Antibody variants against the DNA/RNA-binding protein Alba

An arginine stands out on this face of Alba, a positive charge right beside a largely hydrophobic helical surface. The starting antibody Fv reaches across both. Every structure and every effect on binding described here is predicted by computation, and none is measured.

The target sequence is: MAAKQKGKGSEEKSSSTENMVFVGKKPTMSYVLACVMQLSQGANEVRVVARGRAISKAVDVVEIVRQRFMPDSVKLGEIKIGTEIIGSGDDQRNVSTIEIELKKV

The starting antibody is: VH: QVQLVQSGAEVKKPGASVKVSCKAFGYTFTDSFIHWVRQAPGQGLEWVGWIYIEDARINYAQKFQGRVTMTRDTSISTAYMELSRLRSDDTAVYYCARSTIDEFHLDIWGQGTMVTVSS VL: DIQMTQSPSSVSASVGDRVTIACRASESVKTSLNWYQQRPGKAPQLLIYAASNLQSGVPSRFSGSGSGTDFTLTINSLQPEDFATYYCQQFSIVVSTFGGGTKLEIK

Computed backbone of the complex, before any changes:
């Protein structure tokens, strides 16, 4: 119940290099830099993740990386959309999610 | 007027640290990077690193890793570079310079700060 | 890190001459190459960014060209105020490297 959303996935740690950037309240450029620095420092891919109202910002982040910072060295990879259920009991709500993969060329 | 104004010259002994300031005027400080570039007497330009002002993210040239610290204070629109464990070959003019988040070239430079390291 | 090699290290020329300065990168930097002018005792000033774009206020006698690894700065009809040292710079958010400089002296 309470506070659980999570339930699953929240405990699964990957033992491989999982390069994820979770888009939240910081300025868009902070997330752009997180992506660019990881991709420039050895990561072959980065996943940009957001839910709800942050989804538009996640797309902005991805496009700024692709168009301004790494225009010939990064391409768009897999895009996944989905739904998460948040809240508990009778107050559960569906929230849209997105995961956008940026890959080194 | 857009400008960067740096602190005055410093004379230091080997092993000491120096902290140079760079105050920004005339633009939105948080929408920028501040780079530090040094120039030894009679020599060329050497990039030291940058700080993204909004979130304080840093990126240092490999040569300076472990000896340089870049910080900023947004309430007074000032960036800082501190170089520790000084040695004589750190004698140089240290410049701060701005790049914006929209363009990555150094379009505004401070006047430079001479740091002399001698025993 | 990317190495930037400038040539020549110095050049003597007269007012009115055309001067060309070269910059070579150790690997492709595409068009991420800037040029700066530094007069004696002064801070550098941006001349050209992204290989070929003139910064606001820079006279049209300056031009830049190149992409990949080989770049040139050309000054047409040299003026007295152009005697300075010129630096190229590979500029990226991750790493920045300057060339060694080219000193342009009056003949």
């Amino acid at each position: 119940m309470a506070a659980k959303q999570k339930g699953k996935g929240s405990e699964e740690k990957s033992s491989s290099t999982e390069n994820m950037v979770f888009v939240g309240k910081k300025p868009t450029m902070s997330y752009v830099l997180a992506c660019v620095m990881q991709l420039s420092q050895g990561a072959n891919e980065v996943r940009v993740v957001a839910r709800g109202r942050a989804i538009s910002k996640a797309v902005d982040v991805v496009e700024i990386v692709r168009q301004r910072f790494m225009p010939d060295s990064v391409k768009l990879g897999e895009i996944k959309i989905g739904t998460e259920i948040i809240g508990s009991g009778d107050d559960q709500r569906n929230v849209s999610t997105i995961e956008i993969e940026l890959k080194k060329v | 007027q857009v400008q960067l104004v740096q602190s005055g010259a410093e004379v230091k002994k080997p092993g000491a640290s120096v902290k140079v300031s760079c105050k920004a005027f005339g633009y939105t400080f948080t929408d920028s990077f501040i780079h530090w570039v040094r120039q030894a007497p009679g020599q060329g330009l050497e990039w030291v690193g940058w700080i993204y002002i909004e979130d304080a993210r840093i990126n240092y040239a490999q040569k300076f890793q472990g000896r340089v610290t870049m910080t900023r204070d947004t309430s007074i629109s000032t960036a800082y570079m501190e170089l520790s464990r000084l040695r004589s070959d750190d004698t140089a003019v240290y410049y701060c310079a701005r790049s914006t988040i929209d363009e990555f070239h150094l379009d505004i430079w401070g006047q430079g700060t001479m740091v002399t390291v001698s025993s | 890190d990317i190495q930037m090699t400038q040539s020549p290290s110095s050049v003597s020329a007269s007012v009115g001459d055309r001067v060309t300065i070269a910059c070579r990168a150790s690997e492709s930097v595409k068009t991420s190459l800037n040029w700066y002018q530094q007069r004696p005792g002064k801070a550098p000033q941006l001349l050209i960014y992204a290989a070929s774009n003139l910064q606001s206020g820079v006279p049209s006698r300056f031009s830049g060209s190149g992409s990949g690894t080989d770049f040139t700065l050309t000054i047409n009809s040299l003026q007295p105020e152009d005697f300075a040292t010129y630096y190229c710079q590979q500029f990226s958010i991750v790493v920045s490297t300057f060339g060694g400089g080219t000193k342009l002296e009056i003949k």

Numbering runs sequentially along each chain, without an antibody scheme. Each mutant is compared with the template, meaning the best design so far.

The first mutant is light-chain V94Y, in CDR-L3, where the valine rests against target S40. Predicted binding is much weaker. No reliable complex emerges, so it is only an inference that the spot is too tight for an aromatic ring.

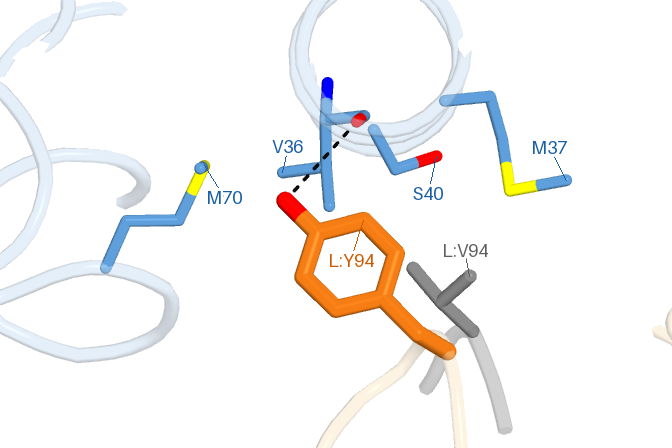
Light-chain V94Y near target V36, M37, S40 and M70, with the old side chain gray, the new one orange and target residues blue. Each close-up shows one of several predicted models, with close polar atoms joined by dashes; the text goes by what most predictions agree on, which may be fewer bonds.

Heavy-chain F33T + light-chain K30A replaces a CDR-H1 ring lying on target L33 and a CDR-L1 lysine touching target D72. This mutant ranks far lower and cannot be placed with confidence. Both side chains shrink, and either replacement could be responsible.

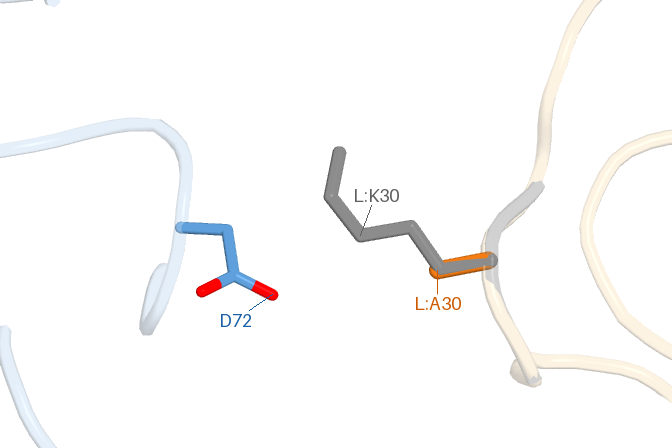
Light-chain K30A beside target D72, overlaid on the template's pose.

In heavy-chain R57L + D102Q, the original CDR-H2 arginine lies along target L33 and A34, and the CDR-H3 aspartate forms a salt bridge with target R68. Predicted binding is reduced. The leucine reaches only L33, and the glutamine touches R68 without pairing charges. Heavy-chain Y52 also loses target M29, and light-chain K30 loses target D72, so the cost may be spread over several places.

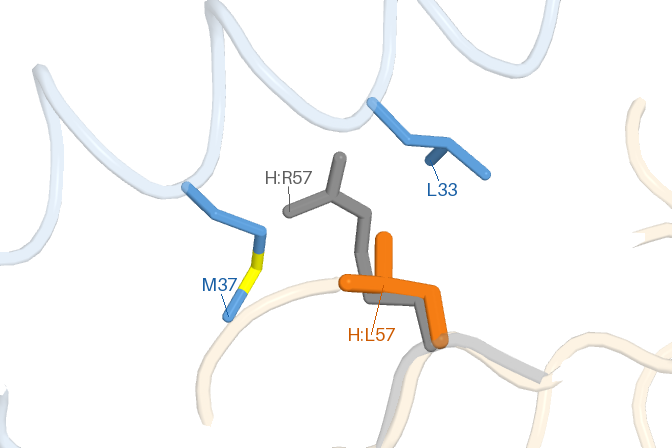
Heavy-chain R57L with target L33 and M37, the template overlaid on the mutant's pose.

Heavy-chain E54H changes a CDR-H2 glutamate that sits against P27 in a target loop. Predicted binding is essentially unchanged, and the template keeps its glutamate. Histidine makes the same contact, which suggests that the negative charge matters little here.

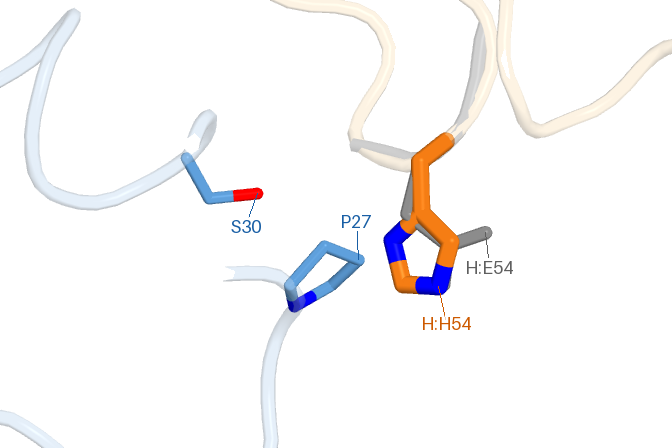
Heavy-chain E54H with target P27 and S30, the template overlaid on the mutant's pose.

Heavy-chain W50F + light-chain I93W alters two hydrophobic contacts, the CDR-H2 tryptophan on target M37 and the CDR-L3 isoleucine on target L33 and F69. The pair is predicted to diminish binding, and its geometry is uncertain. The smaller ring may cover M37 less well, or the new tryptophan may crowd its neighbors.

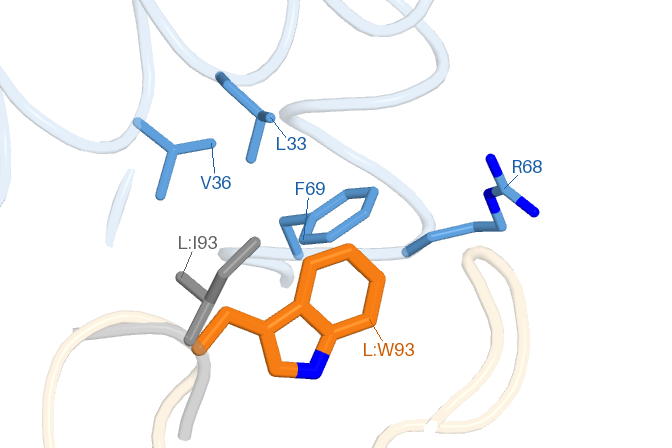
Light-chain I93W among target L33, V36, R68 and F69, overlaid on the template's pose.

Heavy-chain F104D puts an acid in place of a CDR-H3 phenylalanine that leans on target F69. Predicted binding is stronger, and this mutant becomes the template. The aspartate forms a salt bridge with target R68, while light-chain I93 loses contact with target L33. Pairing with the arginine's positive charge apparently outweighs the hydrophobic contact given up.

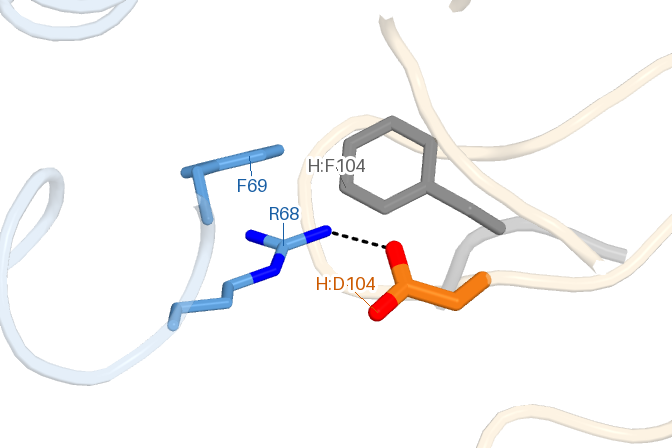
Heavy-chain F104D with target R68 and F69.

Heavy-chain I101V shortens a CDR-H3 residue whose side chain meets target M29 and whose backbone hydrogen-bonds to target R68. It ranks about level with the template, which stays as it is. Valine keeps both interactions, so the extra carbon of isoleucine seems dispensable.

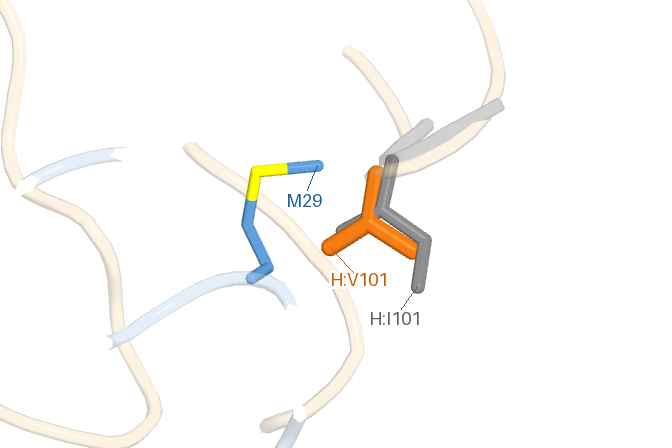
Heavy-chain I101V next to target M29.

Heavy-chain Y52W enlarges a CDR-H2 ring that lies across target M29, S30 and L33. Predicted binding is weaker. Tryptophan still meets M29 and L33 but loses S30, perhaps because the broader ring cannot settle against this turn of helix the way tyrosine does.

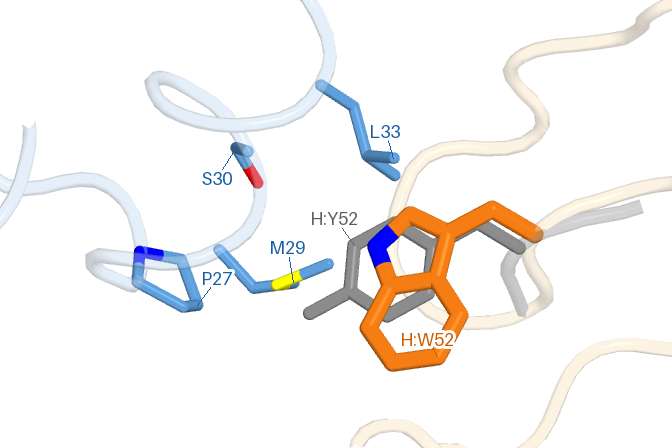
Heavy-chain Y52W with target P27, M29, S30 and L33.

Heavy-chain I101V + light-chain K30R again trims the isoleucine on target M29 and also replaces the lysine, which in this template forms a salt bridge with target D72. Predicted binding is improved, and both replacements carry forward. The valine's contacts match those of isoleucine, while the arginine keeps the bridge and also reaches target P71. Since I101V alone makes little difference, the gain probably comes from the arginine, whose longer side chain and broad tip can cover more of this loop.

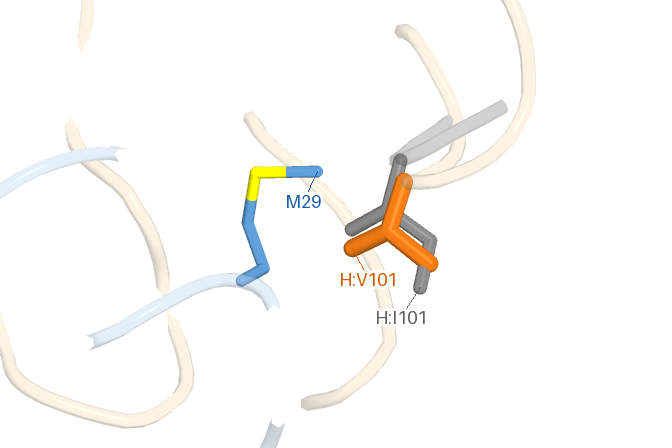
Heavy-chain I101V, one of the two replacements, beside target M29.

Heavy-chain D55T replaces a CDR-H2 aspartate that hydrogen-bonds to target S30. The mutant ranks lower. Threonine only grazes the serine, and the hydrogen bond is gone. Its hydroxyl sits closer to the backbone than aspartate's carboxylate, so it may simply fall short.

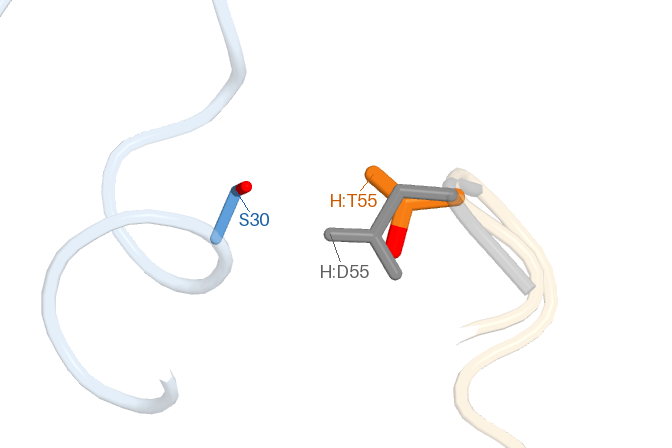
Heavy-chain D55T next to target S30.

Heavy-chain I58T + S99Q changes one residue in CDR-H2 and one in CDR-H3, neither in regular contact with Alba. Together they are predicted to boost binding, and both enter the template. The threonine still makes no lasting contact, and the glutamine just brushes target R68. Nearby, the backbone of heavy-chain E103 gains a hydrogen bond to R68, while heavy-chain V101 lets go of target M29. CDR-H3 may be settling more closely around the arginine, but neither replacement can be credited alone.

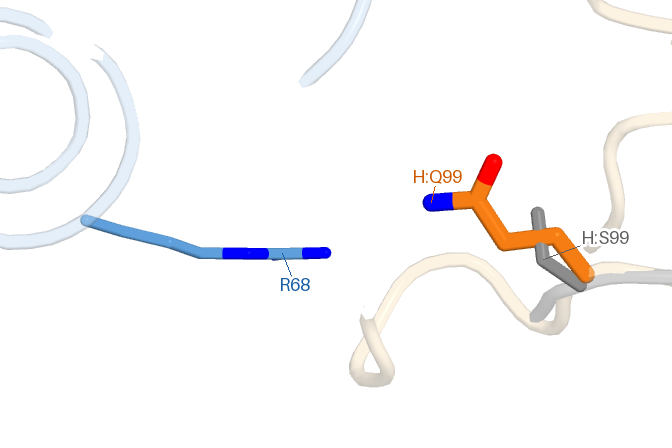
Heavy-chain S99Q near target R68.

Heavy-chain N59F + D104Y puts rings in place of the CDR-H2 asparagine on target M37 and the aspartate paired with target R68. Predicted binding is greatly reduced. The phenylalanine stays on M37, which heavy-chain R57 now touches too, and the tyrosine lies against target R68 and F69. However, the salt bridge disappears, along with the backbone hydrogen bonds from heavy-chain V101 and E103 to R68. The added packing seems a poor substitute for that polar network.

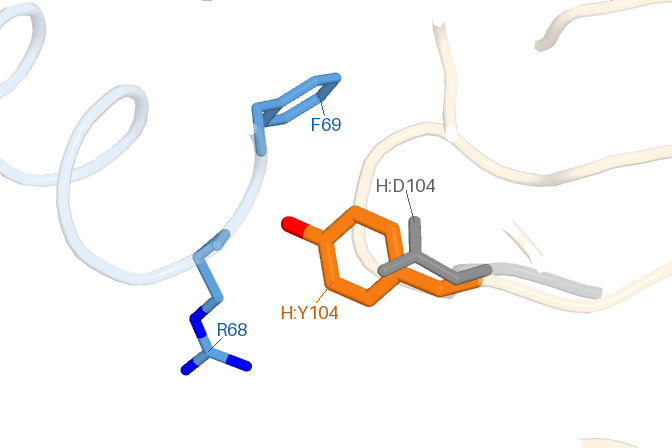
Heavy-chain D104Y with target R68 and F69.

In light-chain R30V + I93D, the original arginine covers target P71 and bridges to D72, and the isoleucine now sits against target V36 and F69. This mutant ranks far lower, with no dependable model of the complex. Valine cannot form a salt bridge, and an aspartate is costly to bury among hydrophobic residues, so either could explain the drop.

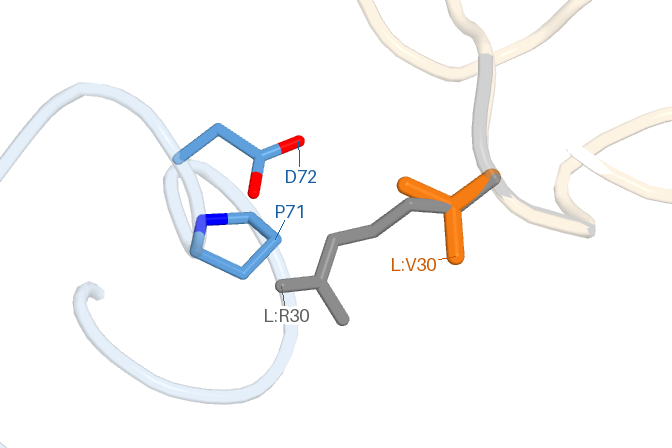
Light-chain R30V beside target P71 and D72, overlaid on the template's pose.

Heavy-chain D55H + D104W exchanges two aspartates, one hydrogen-bonded to target S30 and the other paired with target R68. Predicted binding is much weaker. The pose is too uncertain to read contacts from, but losing one or both polar interactions to bulkier rings is a plausible cause.

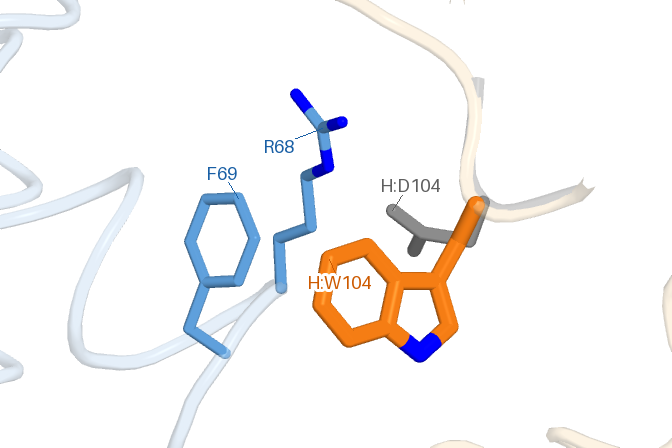
Heavy-chain D104W near target R68 and F69, overlaid on the template's pose.

Heavy-chain W50K + D104L replaces the tryptophan, which here covers target L33 and M37, and the same partner of target R68. The combination is predicted to diminish binding sharply, and no trustworthy pose results. A likely reason is that it offers a charge to the hydrophobic patch and a hydrocarbon to the arginine, though the two effects cannot be separated.

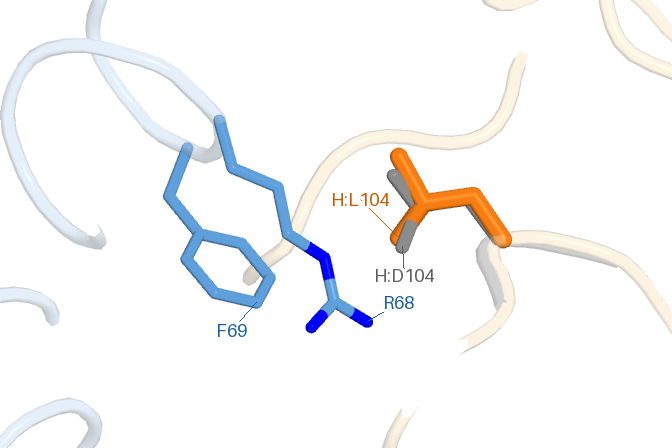
Heavy-chain D104L near target R68 and F69, overlaid on the template's pose.

Heavy-chain Y52F + light-chain R30K removes the hydroxyl from the tyrosine on target M29, S30 and L33, and returns lysine to the position that meets target P71 and D72. Predicted binding is reduced. Phenylalanine loses S30, as tryptophan does, and lysine keeps the salt bridge but misses P71. Both losses fit the earlier mutants, although their shares are unknown.

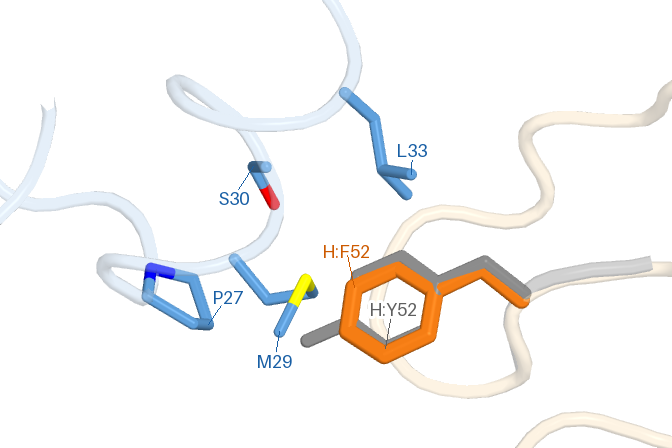
Heavy-chain Y52F with target P27, M29, S30 and L33.

The best design overall carries heavy-chain I58T + S99Q + I101V + F104D and light-chain K30R. Its predicted binding is far stronger than that of the starting antibody, and its interface is modelled with confidence.

Its sequence is: VH: QVQLVQSGAEVKKPGASVKVSCKAFGYTFTDSFIHWVRQAPGQGLEWVGWIYIEDARTNYAQKFQGRVTMTRDTSISTAYMELSRLRSDDTAVYYCARQTVDEDHLDIWGQGTMVTVSS VL: DIQMTQSPSSVSASVGDRVTIACRASESVRTSLNWYQQRPGKAPQLLIYAASNLQSGVPSRFSGSGSGTDFTLTINSLQPEDFATYYCQQFSIVVSTFGGGTKLEIK

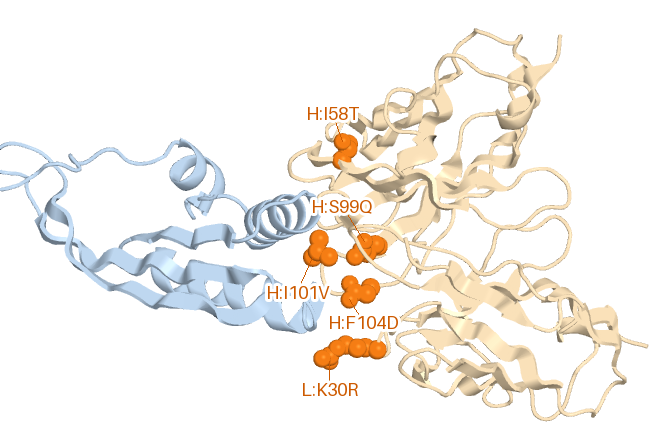
The whole final complex, with Alba pale blue, the antibody pale orange and the side chains that differ from the start as orange spheres.

Against this face of Alba, the predictions favor matched charges beside a hydrophobic center. Target R68 is best served by an aspartate at heavy-chain 104, supported by backbone hydrogen bonds from heavy-chain 101 and 103, the latter appearing with the T58 and Q99 pair. Target D72 calls for a positive residue at light-chain 30, preferably an arginine that also reaches target P71.

Along the helix from target M29 to M37, the favored design keeps heavy-chain F33, W50 and Y52 as aromatic cover, flanked by R57 and N59, with heavy-chain D55 hydrogen-bonding to target S30. Light-chain 93 and 94 appear to suit modest aliphatic side chains, while heavy-chain 54 tolerates histidine and heavy-chain 101 takes either isoleucine or valine. The predictions argue against tyrosine at light-chain 94, tryptophan at heavy-chain 52, threonine at heavy-chain 55, and aromatic or hydrophobic residues at heavy-chain 104. Less certainly, because the evidence comes from paired replacements, they also disfavor charges at heavy-chain 50 and light-chain 93.